# Fitting a nanobody to a bacterial Hsp90 activator-like domain

This site asks a binder to cover aromatic and aliphatic side chains while accommodating the charged and polar groups around them. Burying nonpolar surface is generally favorable, but a polar group that loses its water needs a new partner. The target is a bacterial Activator of Hsp90 ATPase homologue 1/2-like C-terminal domain-containing protein, and the binder is a nanobody.

Target sequence: MATLNNNFAKAEMLIRKPVSEVFQAFIDPEVTRKFWFTKGSEKLEQGKSAVWTWEMYGFSLTVLTKIIEKNKRIIIEWGNKGEETIVEWIFTSLNEKETFVSITNSNFQGEIDKIITEVRNSTEGFTLVLAGAKAYLEHQIQLNLVLDRFPKGLS

Starting nanobody: EVQLVESGGGVVQPGGSLRLSCAASGFPFEYSTMEWVRQAPGKGPEWVSSINPPGDETLYADSVKGRFTISRDNSKNTLYLQMNSLRPEDTALYYCARGPPPFVFGASGYRSYSSQGTLVTVSS

The two are predicted to dock like this:
Amino acid sequence: MATLNNNFAKAEMLIRKPVSEVFQAFIDPEVTRKFWFTKGSEKLEQGKSAVWTWEMYGFSLTVLTKIIEKNKRIIIEWGNKGEETIVEWIFTSLNEKETFVSITNSNFQGEIDKIITEVRNSTEGFTLVLAGAKAYLEHQIQLNLVLDRFPKGLS
Amino acid sequence: EVQLVESGGGVVQPGGSLRLSCAASGFPFEYSTMEWVRQAPGKGPEWVSSINPPGDETLYADSVKGRFTISRDNSKNTLYLQMNSLRPEDTALYYCARGPPPFVFGASGYRSYSSQGTLVTVSS
Repeated sequence: MATLNNNFAKAEMLIRKPVSEVFQAFIDPEVTRKFWFTKGSEKLEQGKSAVWTWEMYGFSLTVLTKIIEKNKRIIIEWGNKGEETIVEWIFTSLNEKETFVSITNSNFQGEIDKIITEVRNSTEGFTLVLAGAKAYLEHQIQLNLVLDRFPKGLS
Repeated sequence: EVQLVESGGGVVQPGGSLRLSCAASGFPFEYSTMEWVRQAPGKGPEWVSSINPPGDETLYADSVKGRFTISRDNSKNTLYLQMNSLRPEDTALYYCARGPPPFVFGASGYRSYSSQGTLVTVSS
């Protein structure tokens, strides 16, 4: 079995807002739905599941929240049983007006070519999520990046 | 309601070919990653191939590379698997599956399967 170096997706972004606001944007689906999924069943709570829905794709998934450390860290788990991947947010307060967000998705399993593709796709996806979050939190602009990645009319 | 209906399976000799089809409904097929998964007798599910929504990126398990070709027709909501140079170890129940949308999640393992599949038997 070949060992992959860097078998994780990673996206990072400075968001020019206090850490409490940036953290809450990923906890509360009423905020998160402005830049990522379109519907969430409930806020994230440690030890509990929530359902996220991307209505434009007709797709829902269940996330299990493993760890919440207020204003510092979120860990969730998602995917089919036995094939779950792990998503970790780390929030670093640089000062009272700026937060650096680091998102890592790890524990990809399977054949090497599939892992490479999924890491690439996850990196792109979380980069779009962070860009959308930045636009919304800093400027009150909804960029619709998730919807517009696959616009109607492509073959 | 998501529906995936496979067809095209059958009995074929080693070295033969089959073309599988999967008719999809109940979701925006053109925005979905689609996959083929197979299950041999007495074994767990095995990923075979994936194709992205536009159809311009394809992936194959090492065991089928060079022999199988995945394709899709978004105007017909249909997924295909062309299987050439078939071997006895390709004998399995083949399912199509809807995977997670690319670029929206890192949830690589999420799939929706049909309960039926189509049987491919490769034997003399």

Every structure and outcome here comes from computational prediction, not from an experiment. Residues are numbered sequentially along each chain, not by an antibody scheme. Substitutions are always in the binder, and each variant is built on and compared with the template, the best design so far.

1. The first variant combines Asn52→Met, Phe105→Ile and Arg111→Ser. Asn52 has no steady partner, Phe105 lies against target Trp54, Phe59, Leu61 and Trp78, and Arg111 pairs with target Glu83 near the like charge of Lys114. Predicted binding is improved, and this variant becomes the template. Met52 reaches target Thr117, Ile105 keeps all the ring's partners except Trp54, and the Ser111 backbone hydrogen-bonds to target Asn80. The added packing may help, but this comparison cannot separate the three substitutions.

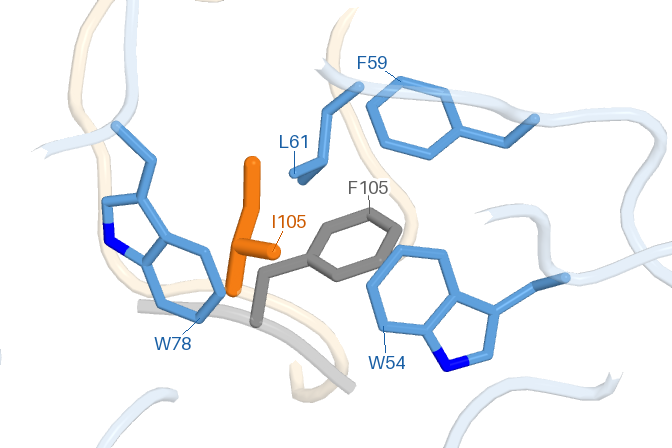
Phe105→Ile is shown with the old side chain gray, the new one orange, and target Trp54, Phe59, Leu61 and Trp78 blue. Each close-up shows one of several predicted models, with close polar atoms joined by dashes; the text counts only contacts that most of the models share.

2. Leu59→Tyr replaces a side chain resting on target Asp113, Lys114 and Thr117. Predicted affinity falls, so leucine stays. Tyrosine gains a hydrogen bond to target Arg120 but loses the packing against Lys114. Leucine probably fits this helix face better, and an added hydrogen bond need not repay lost packing.

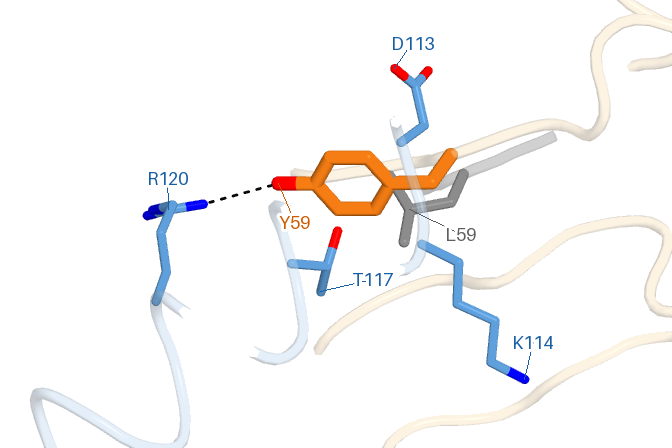
Leu59→Tyr appears beside target Asp113, Lys114, Thr117 and Arg120.

3. Glu35→Asp, Gly99→Thr and Gly106→Asp come together. Glu35 forms a salt bridge with target Lys114, Gly99 grazes target Phe59, and Gly106 lightly touches target Trp78, Thr85, Asn105 and Ser122. The variant is predicted to bind far more weakly and is set aside. Asp35 and Thr99 have no steady partners, while Asp106 just reaches target Glu118. The shorter acid's lost salt bridge, crowding at the former glycines and repulsion from Glu118 could all contribute.

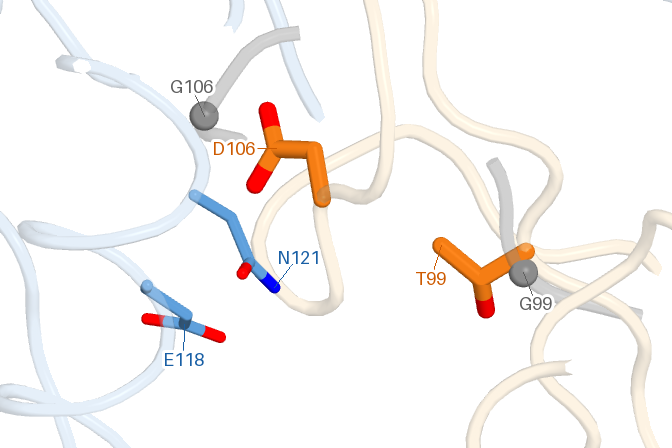
Gly106→Asp and Gly99→Thr are drawn with target Glu118 and Asn121, the old binder laid onto the new pose.

4. Tyr110→Gln removes a ring that contacts target Phe59, Leu61 and Asn80. Predicted binding is essentially unchanged, and the template keeps tyrosine. Glutamine only brushes target Gly79 and Asn80, suggesting that the ring contributes less than its contacts imply.

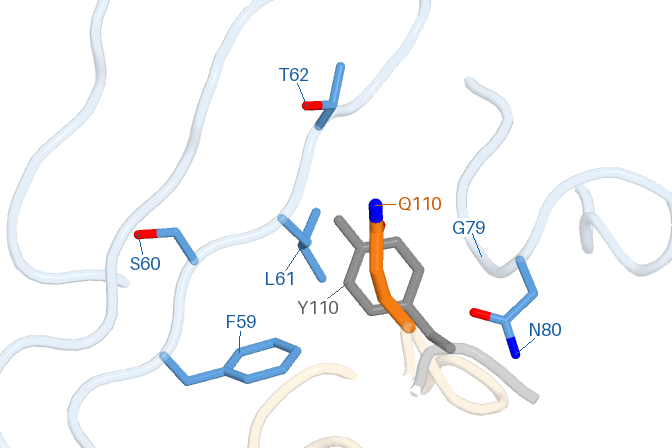
Tyr110→Gln is shown with target Phe59, Leu61, Gly79 and Asn80.

5. Ile105→Glu puts an acid in place of a side chain nestled against target Phe59, Leu61 and Trp78. Predicted affinity holds about level, and isoleucine is retained. Glutamate lies instead against target Asn121 and Ser122, with a backbone hydrogen bond to target Asn105. These polar neighbors may compensate for the lost hydrophobic contact.

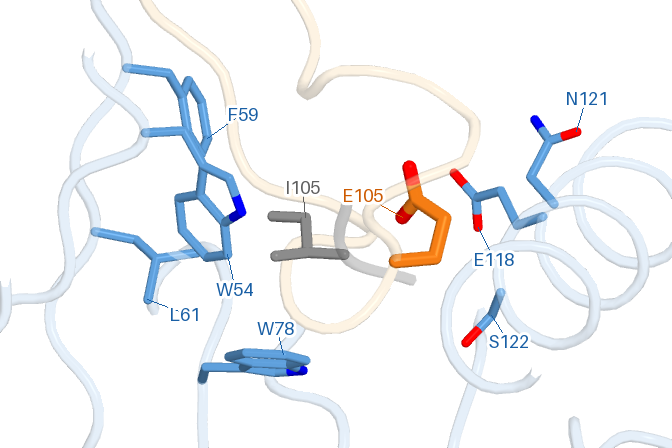
Ile105→Glu appears among target Phe59, Leu61, Trp78, Asn121 and Ser122.

6. Pro53→Leu alters a residue that sits against target Phe150. Predicted binding is about the same, so proline remains. Leucine meets the same ring, which seems to accept either nonpolar partner.

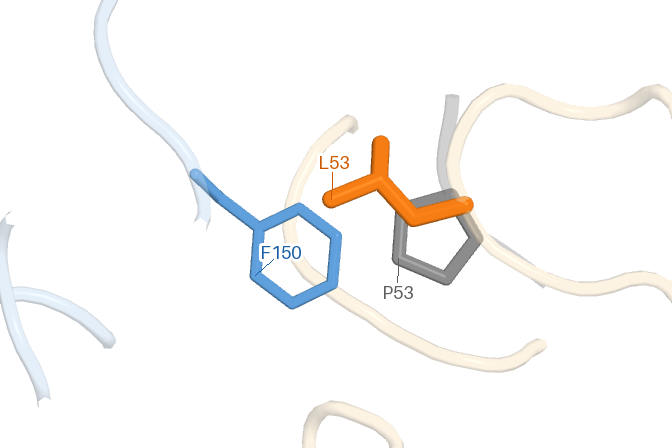
Pro53→Leu is drawn beside target Phe150.

7. This variant carries Pro100→Ala, Ser108→Pro and Gly109→Ser. Pro100 touches target Phe59, Ser108 hydrogen-bonds to target Glu118, and the Gly109 backbone bonds to target Asn80. Predicted affinity hardly moves, and none is kept. Ala100 still touches Phe59, Pro108 meets target Trp78, Thr85 and Phe108, and Ser109 takes over the bonding to Glu118. The loop appears to trade one set of contacts for a comparable one.

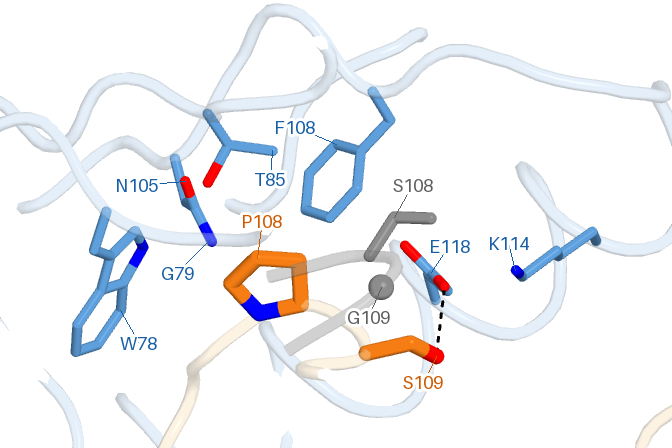
Ser108→Pro and Gly109→Ser appear with target Trp78, Thr85, Phe108 and Glu118, the old binder overlaid on the new pose.

8. Ser111→Arg restores the starting residue where serine's backbone bonds to target Asn80. Predicted binding is effectively unchanged, so serine stays. Arginine keeps that bond and regains the salt bridge to target Glu83, perhaps offset by the nearby positive charge of target Lys114. The gain in variant 1 therefore probably owes more to binder position 52, 105 or both.

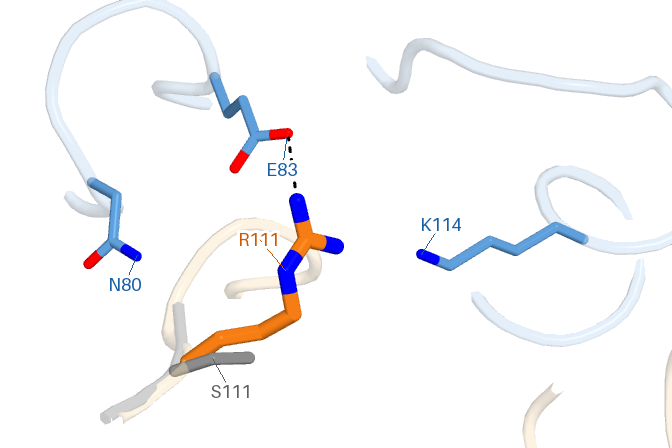
Ser111→Arg is shown with target Asn80, Glu83 and Lys114.

9. Tyr110→Phe takes the hydroxyl off the ring lying against target Phe59, Leu61 and Asn80. The variant is predicted to bind about as tightly, and the template stands. Phenylalanine contacts target Phe59, Leu61, Trp78 and Gly79, so the hydroxyl appears dispensable on this largely nonpolar patch.

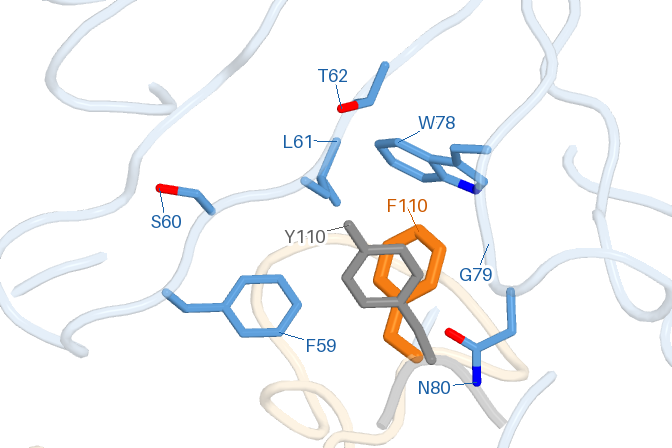
Tyr110→Phe appears with target Phe59, Leu61, Trp78, Gly79 and Asn80.

10. Arg98→Phe, Ser108→Val and Tyr110→Ile are made together. Arg98 hydrogen-bonds to the backbone of target Gly58 and leans on Phe59, Ser108 bonds to target Glu118, and Tyr110 covers target Phe59, Leu61 and Asn80. Predicted affinity stays much the same, and none is adopted. Phe98 only skims Gly58, Val108 holds Glu118 through packing and a backbone hydrogen bond, and Ile110 meets target Phe59 and Gly79. The lost side-chain hydrogen bonds may be worth little, or their loss may be compensated.

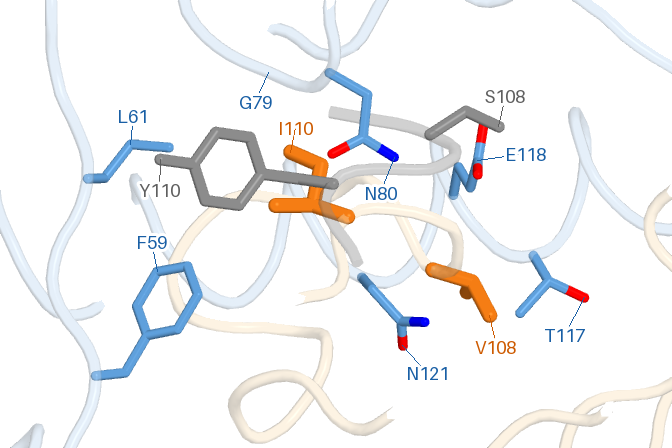
Tyr110→Ile and Ser108→Val are drawn with target Phe59, Leu61, Gly79, Asn80 and Glu118.

11. Gly55→Arg adds a long, positive side chain where there is no steady target contact. Predicted affinity rises, and Arg55 joins the template. The arginine itself only grazes target Leu154, but binder Pro54 now settles against target Phe150 and Leu154, and binder Pro101 also reaches Phe150. Some packing is lost elsewhere. The benefit may come indirectly from a shift in the loops, since arginine's own contacts do not explain it.

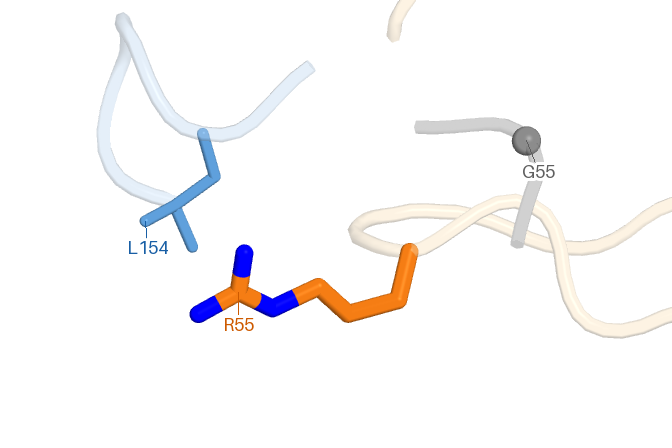
Gly55→Arg is shown near target Leu154, with the old binder superimposed on the new pose.

12. Arg55→His, Asp56→Met and Gly106→Arg are combined. Arg55 brushes target Leu154, Asp56 has no steady partner, and Gly106 lightly contacts target Trp78, Asn105, Phe108 and Ser122. The set is predicted to impair binding and is dropped. His55 and Met56 make no steady contacts, and Arg106 only skims target Gly79, Asn80 and Glu118. Arginine may not fit where glycine sits, although losing Arg55 could also explain the decline.

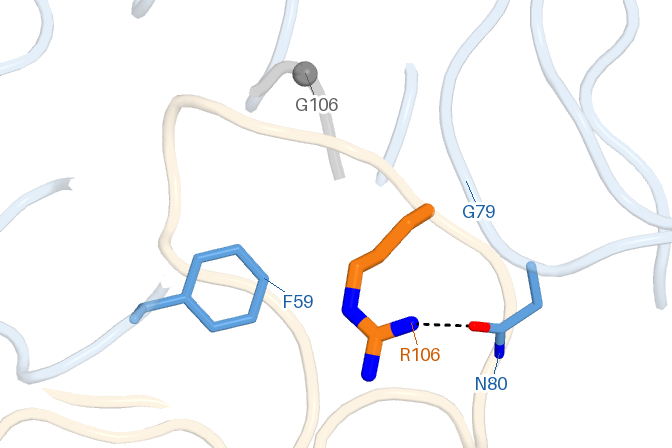
Gly106→Arg appears with target Phe59, Gly79 and Asn80, the old binder laid onto the new pose.

13. Phe103→Gly deletes a ring that presses against target Asn121, Glu124, Arg149 and Phe150. This variant is predicted to bind more tightly and becomes the template. Gly103 makes only glancing contact with target Asn121, Ser122, Glu124 and Gly125, while the backbone of binder Gly106 gains a hydrogen bond to target Asn105. Removing a bulky ring from mostly polar surroundings, and freeing the backbone, may let the loop seat better.

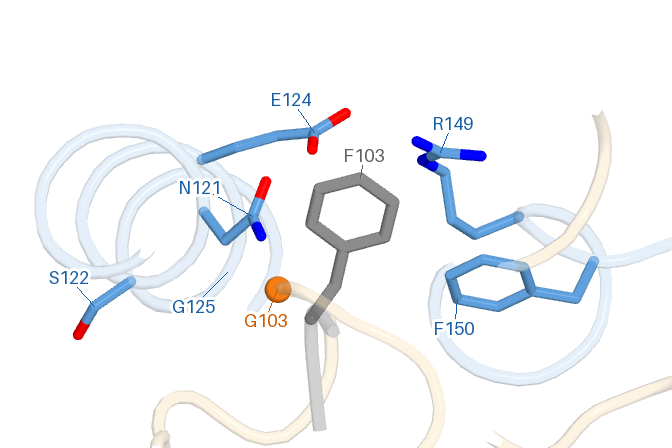
Phe103→Gly is drawn among target Asn121, Ser122, Glu124, Gly125, Arg149 and Phe150.

14. Ser111→Gln lengthens a residue whose backbone bonds to target Asn80. Predicted binding shows no clear change, and serine is kept. Glutamine has no steady partner, and the backbone of binder Tyr110 bonds to Asn80 in place of binder Gly109. The loop seems able to satisfy this asparagine in several ways.

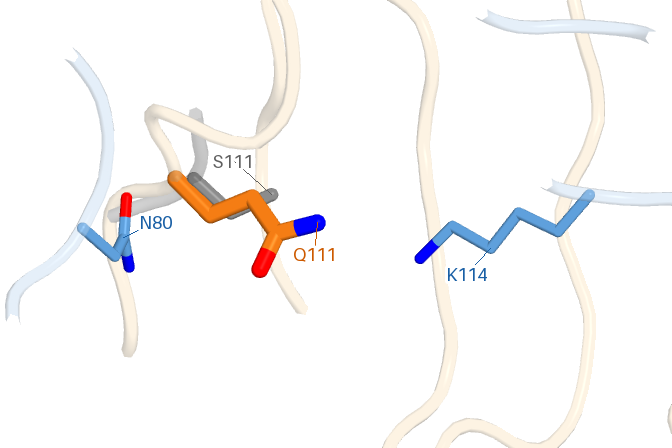
Ser111→Gln is shown with target Asn80 and Lys114.

15. Val104→Ile enlarges a side chain tucked against target Val146, Arg149 and Phe150. Predicted affinity is about level, so valine stays. Isoleucine keeps those partners and adds target Leu128, suggesting that there is room for an extra carbon but little reward for it.

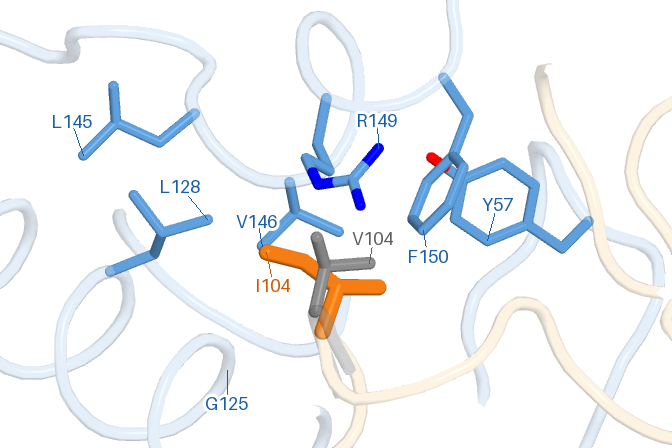
Val104→Ile appears with target Leu128, Val146, Arg149 and Phe150.

16. Tyr110→Gln is made on the current template, where the ring rests on target Phe59, Leu61 and Gly79. Predicted binding is again essentially unchanged, and tyrosine remains. Glutamine contacts Leu61 and Gly79 but not Phe59, supporting the inference that this position does not need a ring.

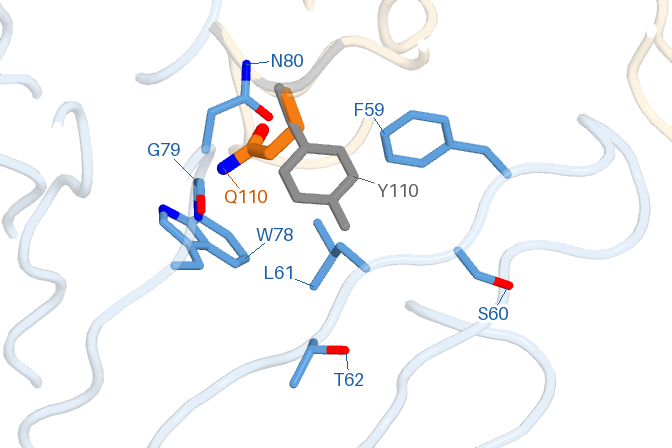
Tyr110→Gln is drawn beside target Phe59, Leu61, Trp78 and Gly79.

The best design is variant 13, which carries Asn52→Met, Gly55→Arg, Phe103→Gly, Phe105→Ile and Arg111→Ser. It is predicted to bind far more tightly than the start, and its interface is modelled with confidence.

Final nanobody: EVQLVESGGGVVQPGGSLRLSCAASGFPFEYSTMEWVRQAPGKGPEWVSSIMPPRDETLYADSVKGRFTISRDNSKNTLYLQMNSLRPEDTALYYCARGPPPGVIGASGYSSYSSQGTLVTVSS

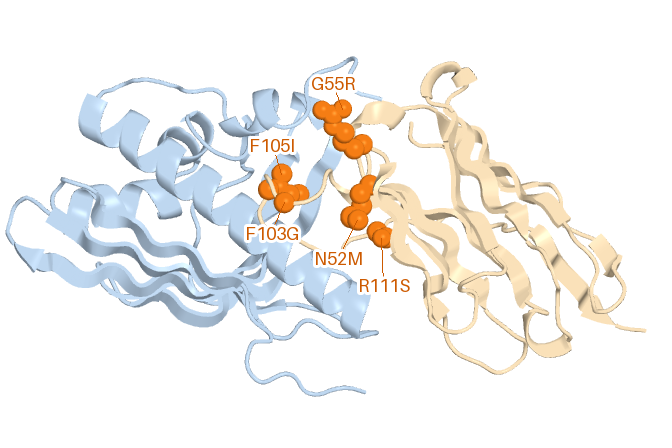
The final complex shows the target in pale blue and the binder in pale orange, with side chains that differ from the start as orange spheres.

The predictions favor a binder that covers the target's aromatic residues with nonpolar side chains. Binder Tyr31, Val104 and the prolines at 53, 54, 101 and 102 gather around target Phe150, while binder Ile105 meets target Trp54 and Phe59. Along the charged helix, binder Met52 and Leu59 cover target Thr117, and binder Glu35, Glu57 and Lys65 pair with target Lys114, Arg120 and Asp113, respectively, though none of these salt bridges is tested alone.

The clearest predicted preferences in the binder are arginine over glycine at 55, leucine over tyrosine at 59, and glycine over phenylalanine at 103. Positions 53, 104, 105, 110 and 111 tolerate the single substitutions tried. Shortening Glu35, enlarging Gly99 or placing a charged side chain at 106 is best avoided, with the caution that each occurs only alongside other substitutions. Overall, the predictions favor a long binding loop that stays small at 103 and 106, where it approaches the target's polar groups.